Editing a nanobody against the UPF0102 protein SAMN05660242_3359

The target was the UPF0102 protein SAMN05660242_3359 from Bacillota.

Target sequence, possibly a single domain: MNNKVLGNLGENIAEKYLKKYGYSIIEKNFRCAIGEIDIIAINKNSLVFVEVKTRTSTKFGYPKEAVNYYKKNKIIKVAETFITYHKNYINYMFRFDVIEVLIDPNSFKLNKLNHIKNAFTL

Starting nanobody, numbered sequentially rather than by an antibody scheme: QVQLVESGGGLVQAGGSLRLSCAASGFTDGIVYVAWFRRAPGKEREFVAAINWDDGRTFYTDSVKGRFTISRDHAKNTVSLQMNSLRPEDTAVYYCATLDVETGESYWGQGTRVTVSA

Predicted structure:
Amino acid sequence: MNNKVLGNLGENIAEKYLKKYGYSIIEKNFRCAIGEIDIIAINKNSLVFVEVKTRTSTKFGYPKEAVNYYKKNKIIKVAETFITYHKNYINYMFRFDVIEVLIDPNSFKLNKLNHIKNAFTL
Amino acid sequence: QVQLVESGGGLVQAGGSLRLSCAASGFTDGIVYVAWFRRAPGKEREFVAAINWDDGRTFYTDSVKGRFTISRDHAKNTVSLQMNSLRPEDTAVYYCATLDVETGESYWGQGTRVTVSA
């Protein structure tokens, strides 16, 4: 399975999941010079920055999908850039989430979705 | 109820061409990609090509790039795979498939057999 197809499928699944659970999608694939955030959404009084991690079935060399320190800092800086250009969200609570999506590339099937709220802070 | 029906398989000599068709019905808003997979004798099923149903963006496995072309036709509700410069190693049952991103369910056709003789 092409990694770009898998990544795009994972993001679409995450978007539909978020809408199902009452999130309003504000932006997808927001980019600036520093980096990118996969999904930006609102839930109640929270502005939620979402990183989507798409995985395949377990094999040798299955990559670790934890958000490391350097990626966390980059996401925070990109989020600050978004808020700078969209000051109407300045009074929202800010939250950083991860959605993990497990897709079987051979059966073309969603096996699992895991929504990790407040995956990181600071 | 998503349904996919493949056609166009057959016997062809190496270097020849075939065009596969996948007739689709029952697509929902959750359908984003339609893909071709194949299963050669004694091997696992493998990805061949995919097309984004809405914008037509295409993806190919390396072994078919430049030889195979995936396309879609919204008016006919079909996805096609034009296979050129066929090789004996392209011999397989070819499957059309999709994933509904809202439900997570996959849908598969019954397959169409392609045989490439030396």

All structures and binding effects here were computed, not measured, and may be mistaken.

1. The first mutant combined Leu99Ala and Ser106Arg in the binder's CDR3. Leu99 had rested against target Leu9 and Phe108, while Ser106 hydrogen-bonded to the backbone of target Ser107 and touched Phe108 and Lys109. Swapping in the pair was predicted to leave a far weaker binder, so the starting design remained the current lead. No reliable bound structure emerged. Lost hydrophobic bulk or a new positive charge beside target Lys109 could each have been responsible.

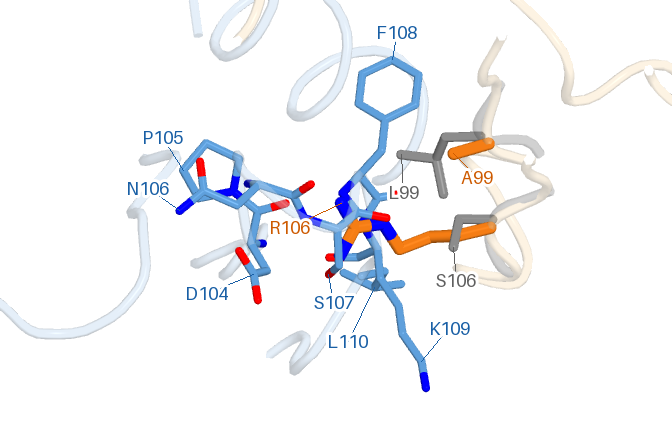
Leu99Ala and Ser106Arg overlaid on the earlier pose near target Ser107, Phe108 and Lys109, with old side chains gray, new ones orange and target residues blue. Here and below, any dashes link polar atoms that lie close in one sampled model; the text goes by what most predictions agree on, which may be fewer bonds.

2. Leu99Asp changed only the leucine lying against target Leu9 and Phe108. Its predicted affinity trailed that of the current lead by a wide margin, and the edit was dropped. The mutant could not be placed on the target with confidence. Aspartate probably paid heavily for giving up water to sit between two greasy side chains.

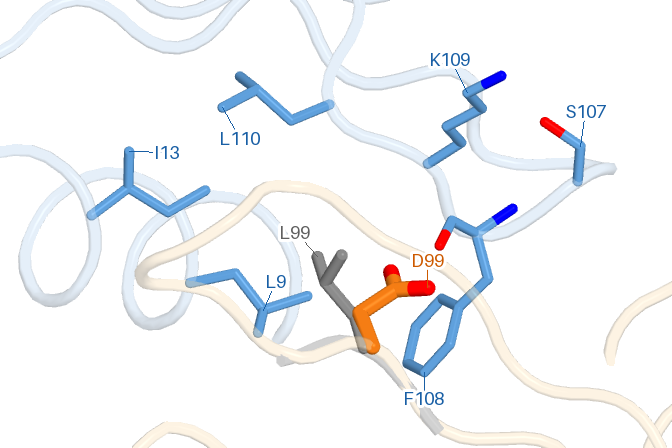
Leu99Asp overlaid on the earlier pose near target Leu9, Ile13 and Phe108.

3. Val32Asn replaced a CDR1 valine that only grazed target Asn8 and Asn12. The nanobody ended up binding about as well as before in the prediction, and valine stayed. The asparagine packed against target Asn12 and hydrogen-bonded to it, but that bond may only have repaid the cost of taking both amides out of water.

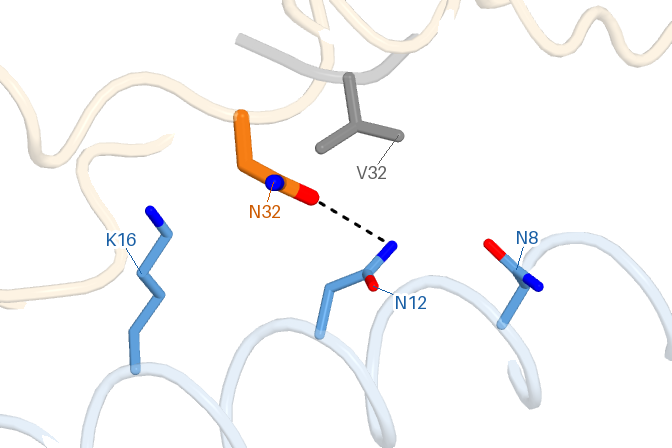
Val32Asn with target Asn8, Asn12 and Lys16.

4. Thr98Ile and Leu99Lys altered neighbors in CDR3, where Thr98 brushed target Phe108 and Leu99 sat against Leu9 and Phe108. The modelled interface was far worse than the current lead's, and neither edit was kept. There was no dependable complex to inspect. A charge at position 99 was again a plausible cause, although the isoleucine's effect could not be separated out.

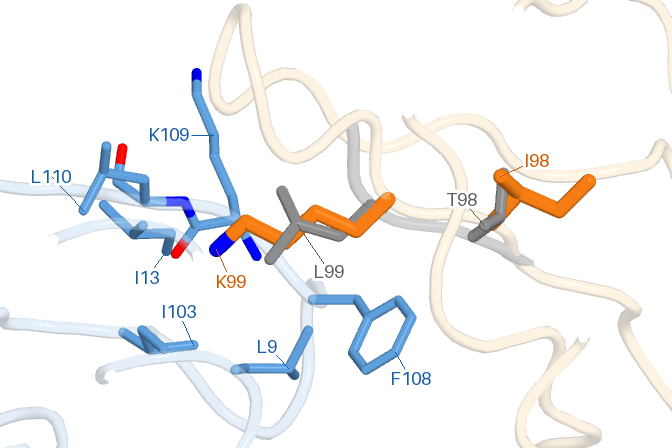
Thr98Ile and Leu99Lys overlaid on the earlier pose near target Leu9, Ile13 and Phe108.

5. Tyr33Arg exchanged a CDR1 ring that packed against target Val5, Asn8 and Leu9. Swapping in arginine gave a stronger predicted binder, which became the current lead. Arg33 hydrogen-bonded to target Asn8 and the backbone of Val5, while lying against Leu9 and Phe108. Elsewhere, binder Asn52 gained hydrogen bonds to target Asn8 and Asn12, binder Leu99 reached target Ile13, and binder Phe37 lost touch with target Met1. The added polar contacts probably suited this partly polar helix face.

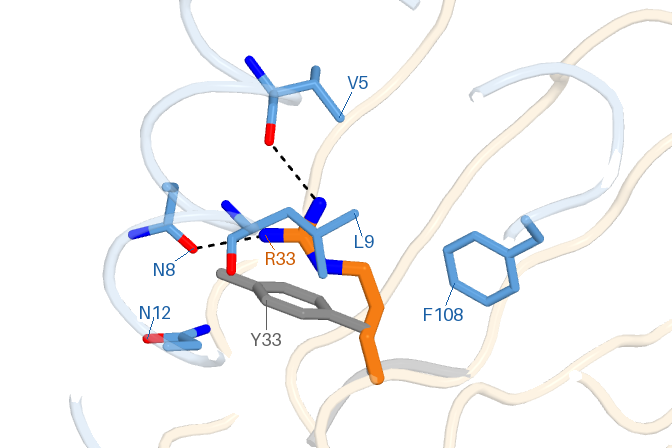
Tyr33Arg with target Val5, Asn8, Leu9 and Phe108, the old binder overlaid on the new pose.

6. Gly30Ser in CDR1 came with Glu102Asp in CDR3. Gly30 had no consistent contact, and Glu102 by now only skimmed target Lys20. The pair's computed affinity exceeded that of the current lead, and both edits were carried forward. Asp102 packed against target Lys20 and formed a salt bridge with it, binder Val32 met target Lys16, and Ser30 still had no steady partner. The shorter acid may have positioned its charge better, but neither edit was tested alone here.

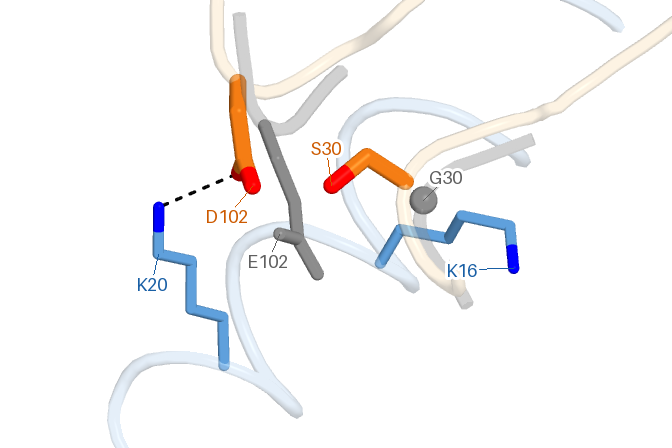
Gly30Ser and Glu102Asp with target Lys16 and Lys20.

7. Gly104Asn added a side chain to a CDR3 residue whose backbone hydrogen-bonded to that of target Leu110. The nanobody ended up with far worse predicted binding, so glycine stayed. No trustworthy binding arrangement was found. Asparagine may have disturbed the backbone pairing with the target strand, though the contacts did not show how.

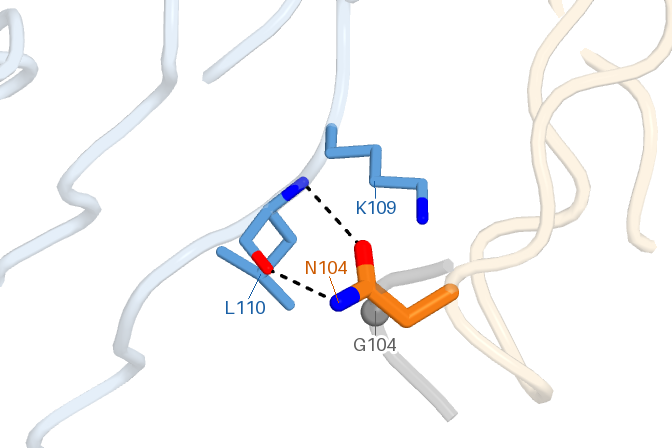
Gly104Asn with target Lys109 and Leu110.

8. Arg57Tyr in CDR2 was paired with Gly104Asp. Arg57 had touched target Asn8 and sat near the like charge of Lys4, while Gly104 made its backbone bond to target Leu110. The predicted interface fell far below the current lead's, and both edits were discarded. The mutant's placement was uncertain. Aspartate, like asparagine, is short, polar and often poor at strand pairing, which suggested a shared cause without excluding the tyrosine.

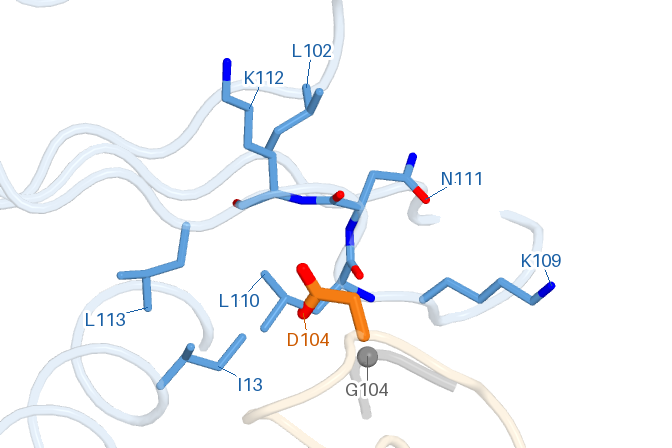
Gly104Asp overlaid on the earlier pose near target Lys109, Leu110 and Asn111.

9. Phe59Met replaced a CDR2 ring that leaned on target Val5 and Asn8. Swapping in methionine was predicted to leave a much weaker binder, and phenylalanine was retained. The mutant settled into no convincing pose. Since methionine is also hydrophobic, the ring's flat, rigid shape may have been what mattered against this helix.

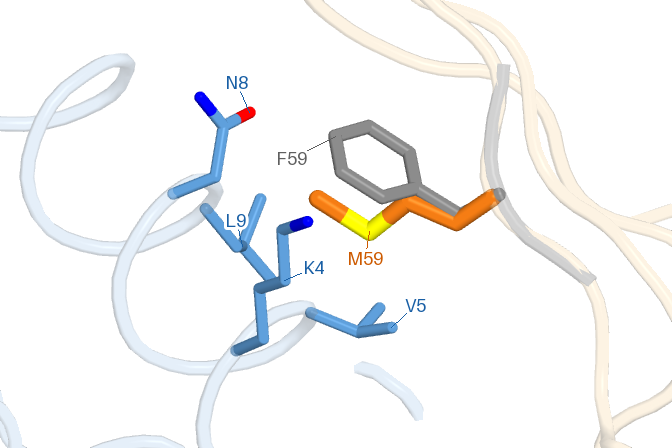
Phe59Met overlaid on the earlier pose near target Val5, Asn8 and Leu9.

10. Asp102Val removed the CDR3 acid that touched target Lys20 and paired with its charge. The expected affinity trailed that of the current lead, so aspartate stayed. Valine still packed against the lysine but could not form the salt bridge, suggesting that charge contributed something beyond simple contact.

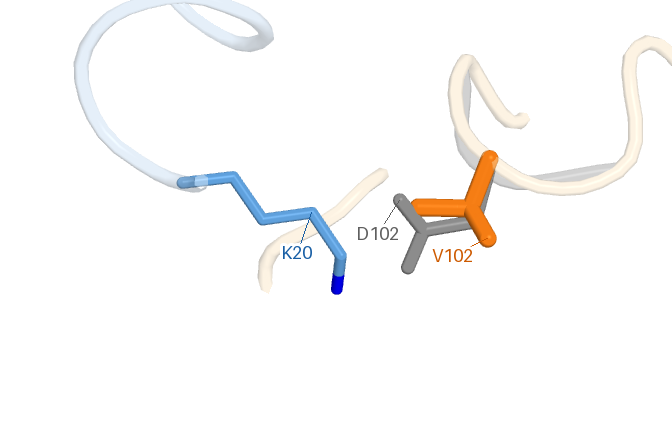
Asp102Val with target Lys20.

11. Arg33Asn shortened the CDR1 residue that hydrogen-bonded to target Val5 and Asn8 and lay against Leu9 and Phe108. The nanobody ended up binding far better in the prediction, and this mutant became the current lead. Asn33 packed against target Leu9 and Asn12 and hydrogen-bonded to the latter. Nearby, binder Asp29 gained a salt bridge and Ser30 a hydrogen bond to target Lys20, while the backbone of binder Ile31 bonded to target Lys16. Binder Arg57 no longer sat near target Lys4, although binder Asn52 lost its bond to target Asn8 and binder Val101 its contact with target Ile13. A compact polar residue probably let CDR1 settle along the helix better than tyrosine or arginine had.

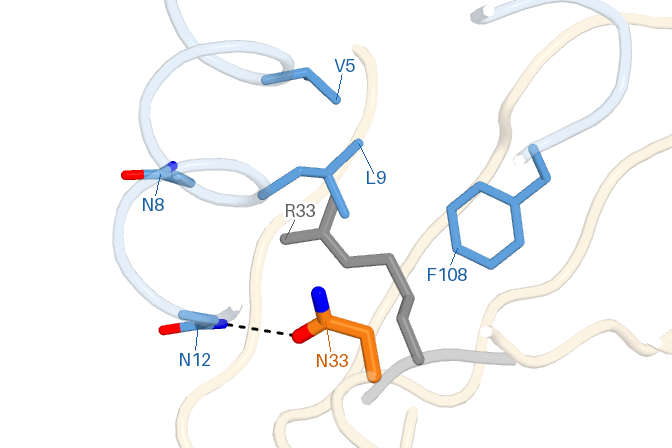
Arg33Asn with target Val5, Asn8, Leu9, Asn12 and Phe108.

12. Arg57Glu came with Gly104Tyr. Arg57 now lay against the like-charged target Lys28, and Gly104 still paired with the backbone of target Leu110. The modelled interface was about equal to that of the current lead, which stayed. Glu57 made only glancing contact with target Asn12 and Lys28. Tyr104 packed against target Leu110, Asn111 and Lys112 and hydrogen-bonded to the backbone of Leu113. However, binder Leu99 lost contact with target Lys109 and Leu110, and binder Glu105 lost its salt bridge to that lysine. Gains and losses may have cancelled, and glycine was evidently not the only workable residue at 104.

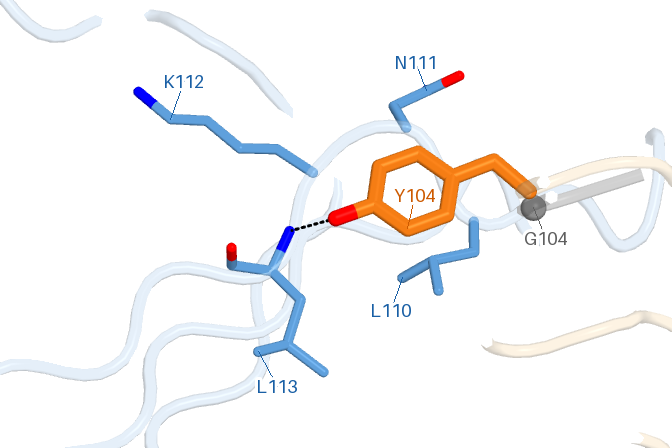
Gly104Tyr with target Leu110, Asn111, Lys112 and Leu113.

13. Val101Gln changed a CDR3 valine nestled against target Lys16, Tyr17 and Lys20. Swapping in glutamine left a far weaker predicted binder, and the edit was set aside. No bound structure could be assigned confidently. The target's tyrosine ring and lysine stems probably formed a nonpolar surface ill suited to an amide.

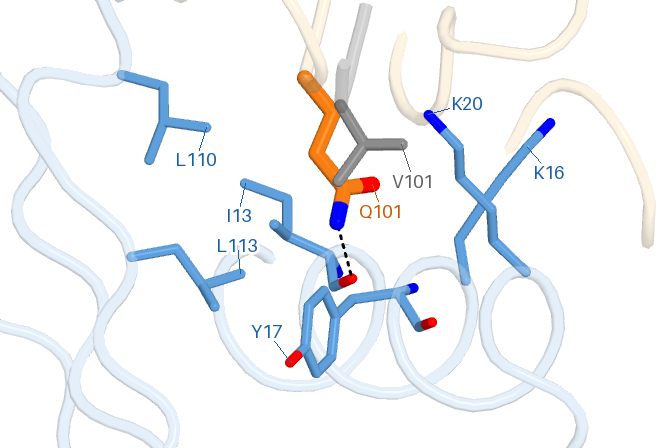
Val101Gln with target Ile13, Lys16, Tyr17 and Lys20.

14. Val101Leu edited the same valine, against target Lys16, Tyr17 and Lys20. Its computed affinity roughly equalled that of the current lead, so valine remained. Leucine kept contact with target Lys16 and Tyr17, binder Asn33 gained a hydrogen bond to the backbone of target Leu9, and binder Asp102 stopped packing against target Lys20. Hydrophobic character seemed to matter more here than exact size.

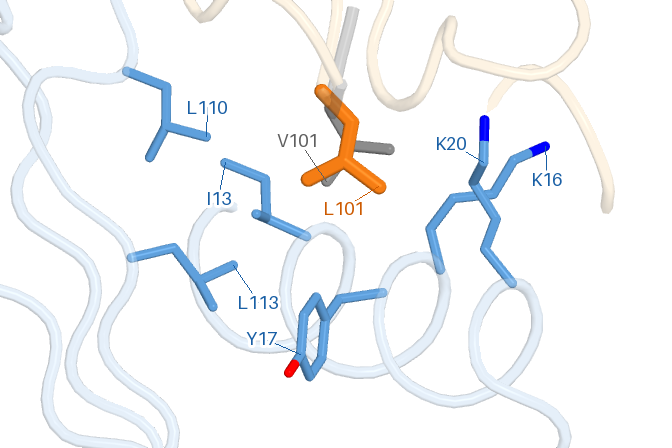
Val101Leu with target Ile13, Lys16, Tyr17 and Lys20.

15. Ser30Gly restored the original CDR1 residue where serine now touched and hydrogen-bonded to target Lys20. Predicted binding ended up about the same, and serine stayed. Glycine only brushed target Lys16 and Lys20. The serine's bond was perhaps dispensable because binder Asp29 and Asp102 already engaged the same lysine.

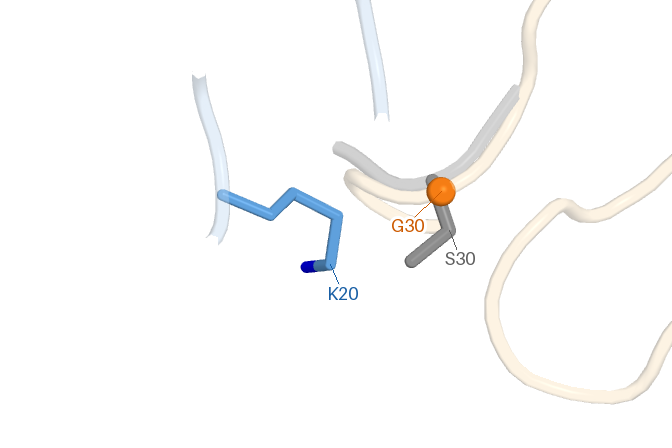
Ser30Gly with target Lys20.

16. Ser30Asp put an acid in place of that serine and its hydrogen bond to target Lys20. The predicted interface was about as good as the current lead's, and the edit was not adopted. Asp30 formed a salt bridge to the lysine while binder Asp29 lost its own, so one bridge had apparently just replaced another.

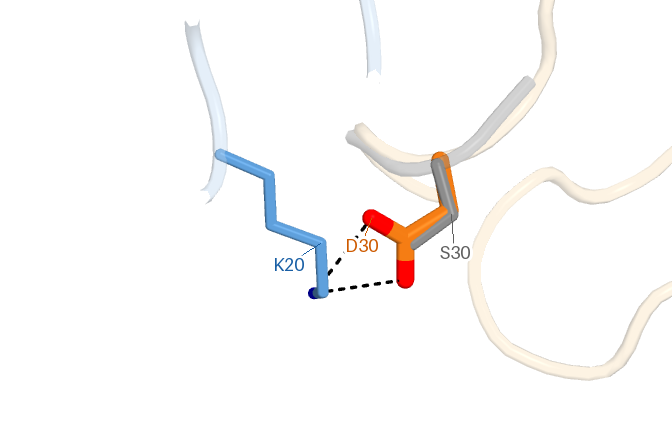
Ser30Asp with target Lys20.

17. Asp29Gln in CDR1 accompanied Ser106Gln in CDR3. Asp29 had a salt bridge to target Lys20 and a hydrogen bond from its backbone to target Lys16. Ser106 bonded to the backbone of target Ser107 and touched Phe108 and Lys109. Swapping in both glutamines was predicted to weaken binding greatly, and the current lead stood. The complex could not be modelled reliably. Lost charge at 29, crowding at 106, or both might have been the cause.

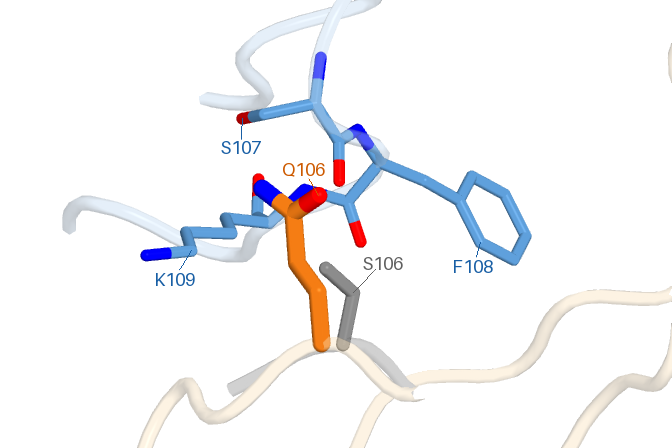
Ser106Gln overlaid on the earlier pose near target Ser107, Phe108 and Lys109.

The best design overall was mutant 11, which differed from the start by Gly30Ser, Tyr33Asn and Glu102Asp. It had a confidently modelled interface and was predicted to bind far better than the starting nanobody.

Final sequence: QVQLVESGGGLVQAGGSLRLSCAASGFTDSIVNVAWFRRAPGKEREFVAAINWDDGRTFYTDSVKGRFTISRDHAKNTVSLQMNSLRPEDTAVYYCATLDVDTGESYWGQGTRVTVSA

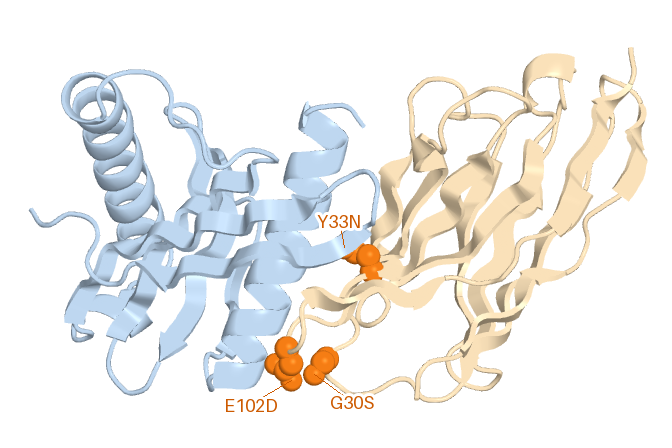
The whole final complex, with the target pale blue, the binder pale orange and the side chains that differ from the start as orange spheres.

For this target, the predictions favored a hydrophobic center. Binder Leu99 lay against target Ile13, Phe108 and Leu110, and the ring of binder Phe59 covered target Val5, Asn8 and Leu9. Valine or leucine at binder position 101 suited the surface around target Tyr17. Framework Phe37 and Trp108 also packed against target Phe108, though neither was edited.

Around that center, the predictions favored short polar side chains: asparagine at binder position 33 facing target Asn12, and aspartate at 102 pairing with target Lys20, alongside binder Asp29. Position 30 accepted glycine, serine or aspartate, and an added hydrogen bond at 32 brought no clear gain.

The edits to avoid, by these predictions, were charge at binder position 99, glutamine at 101, methionine at 59 and loss of the acid at 102. Short polar residues looked risky at 104, where glycine paired with the target's backbone, although tyrosine was tolerated alongside Arg57Glu. Serine remained the safer choice at 106, where larger residues had fared poorly but were only tried together with other edits.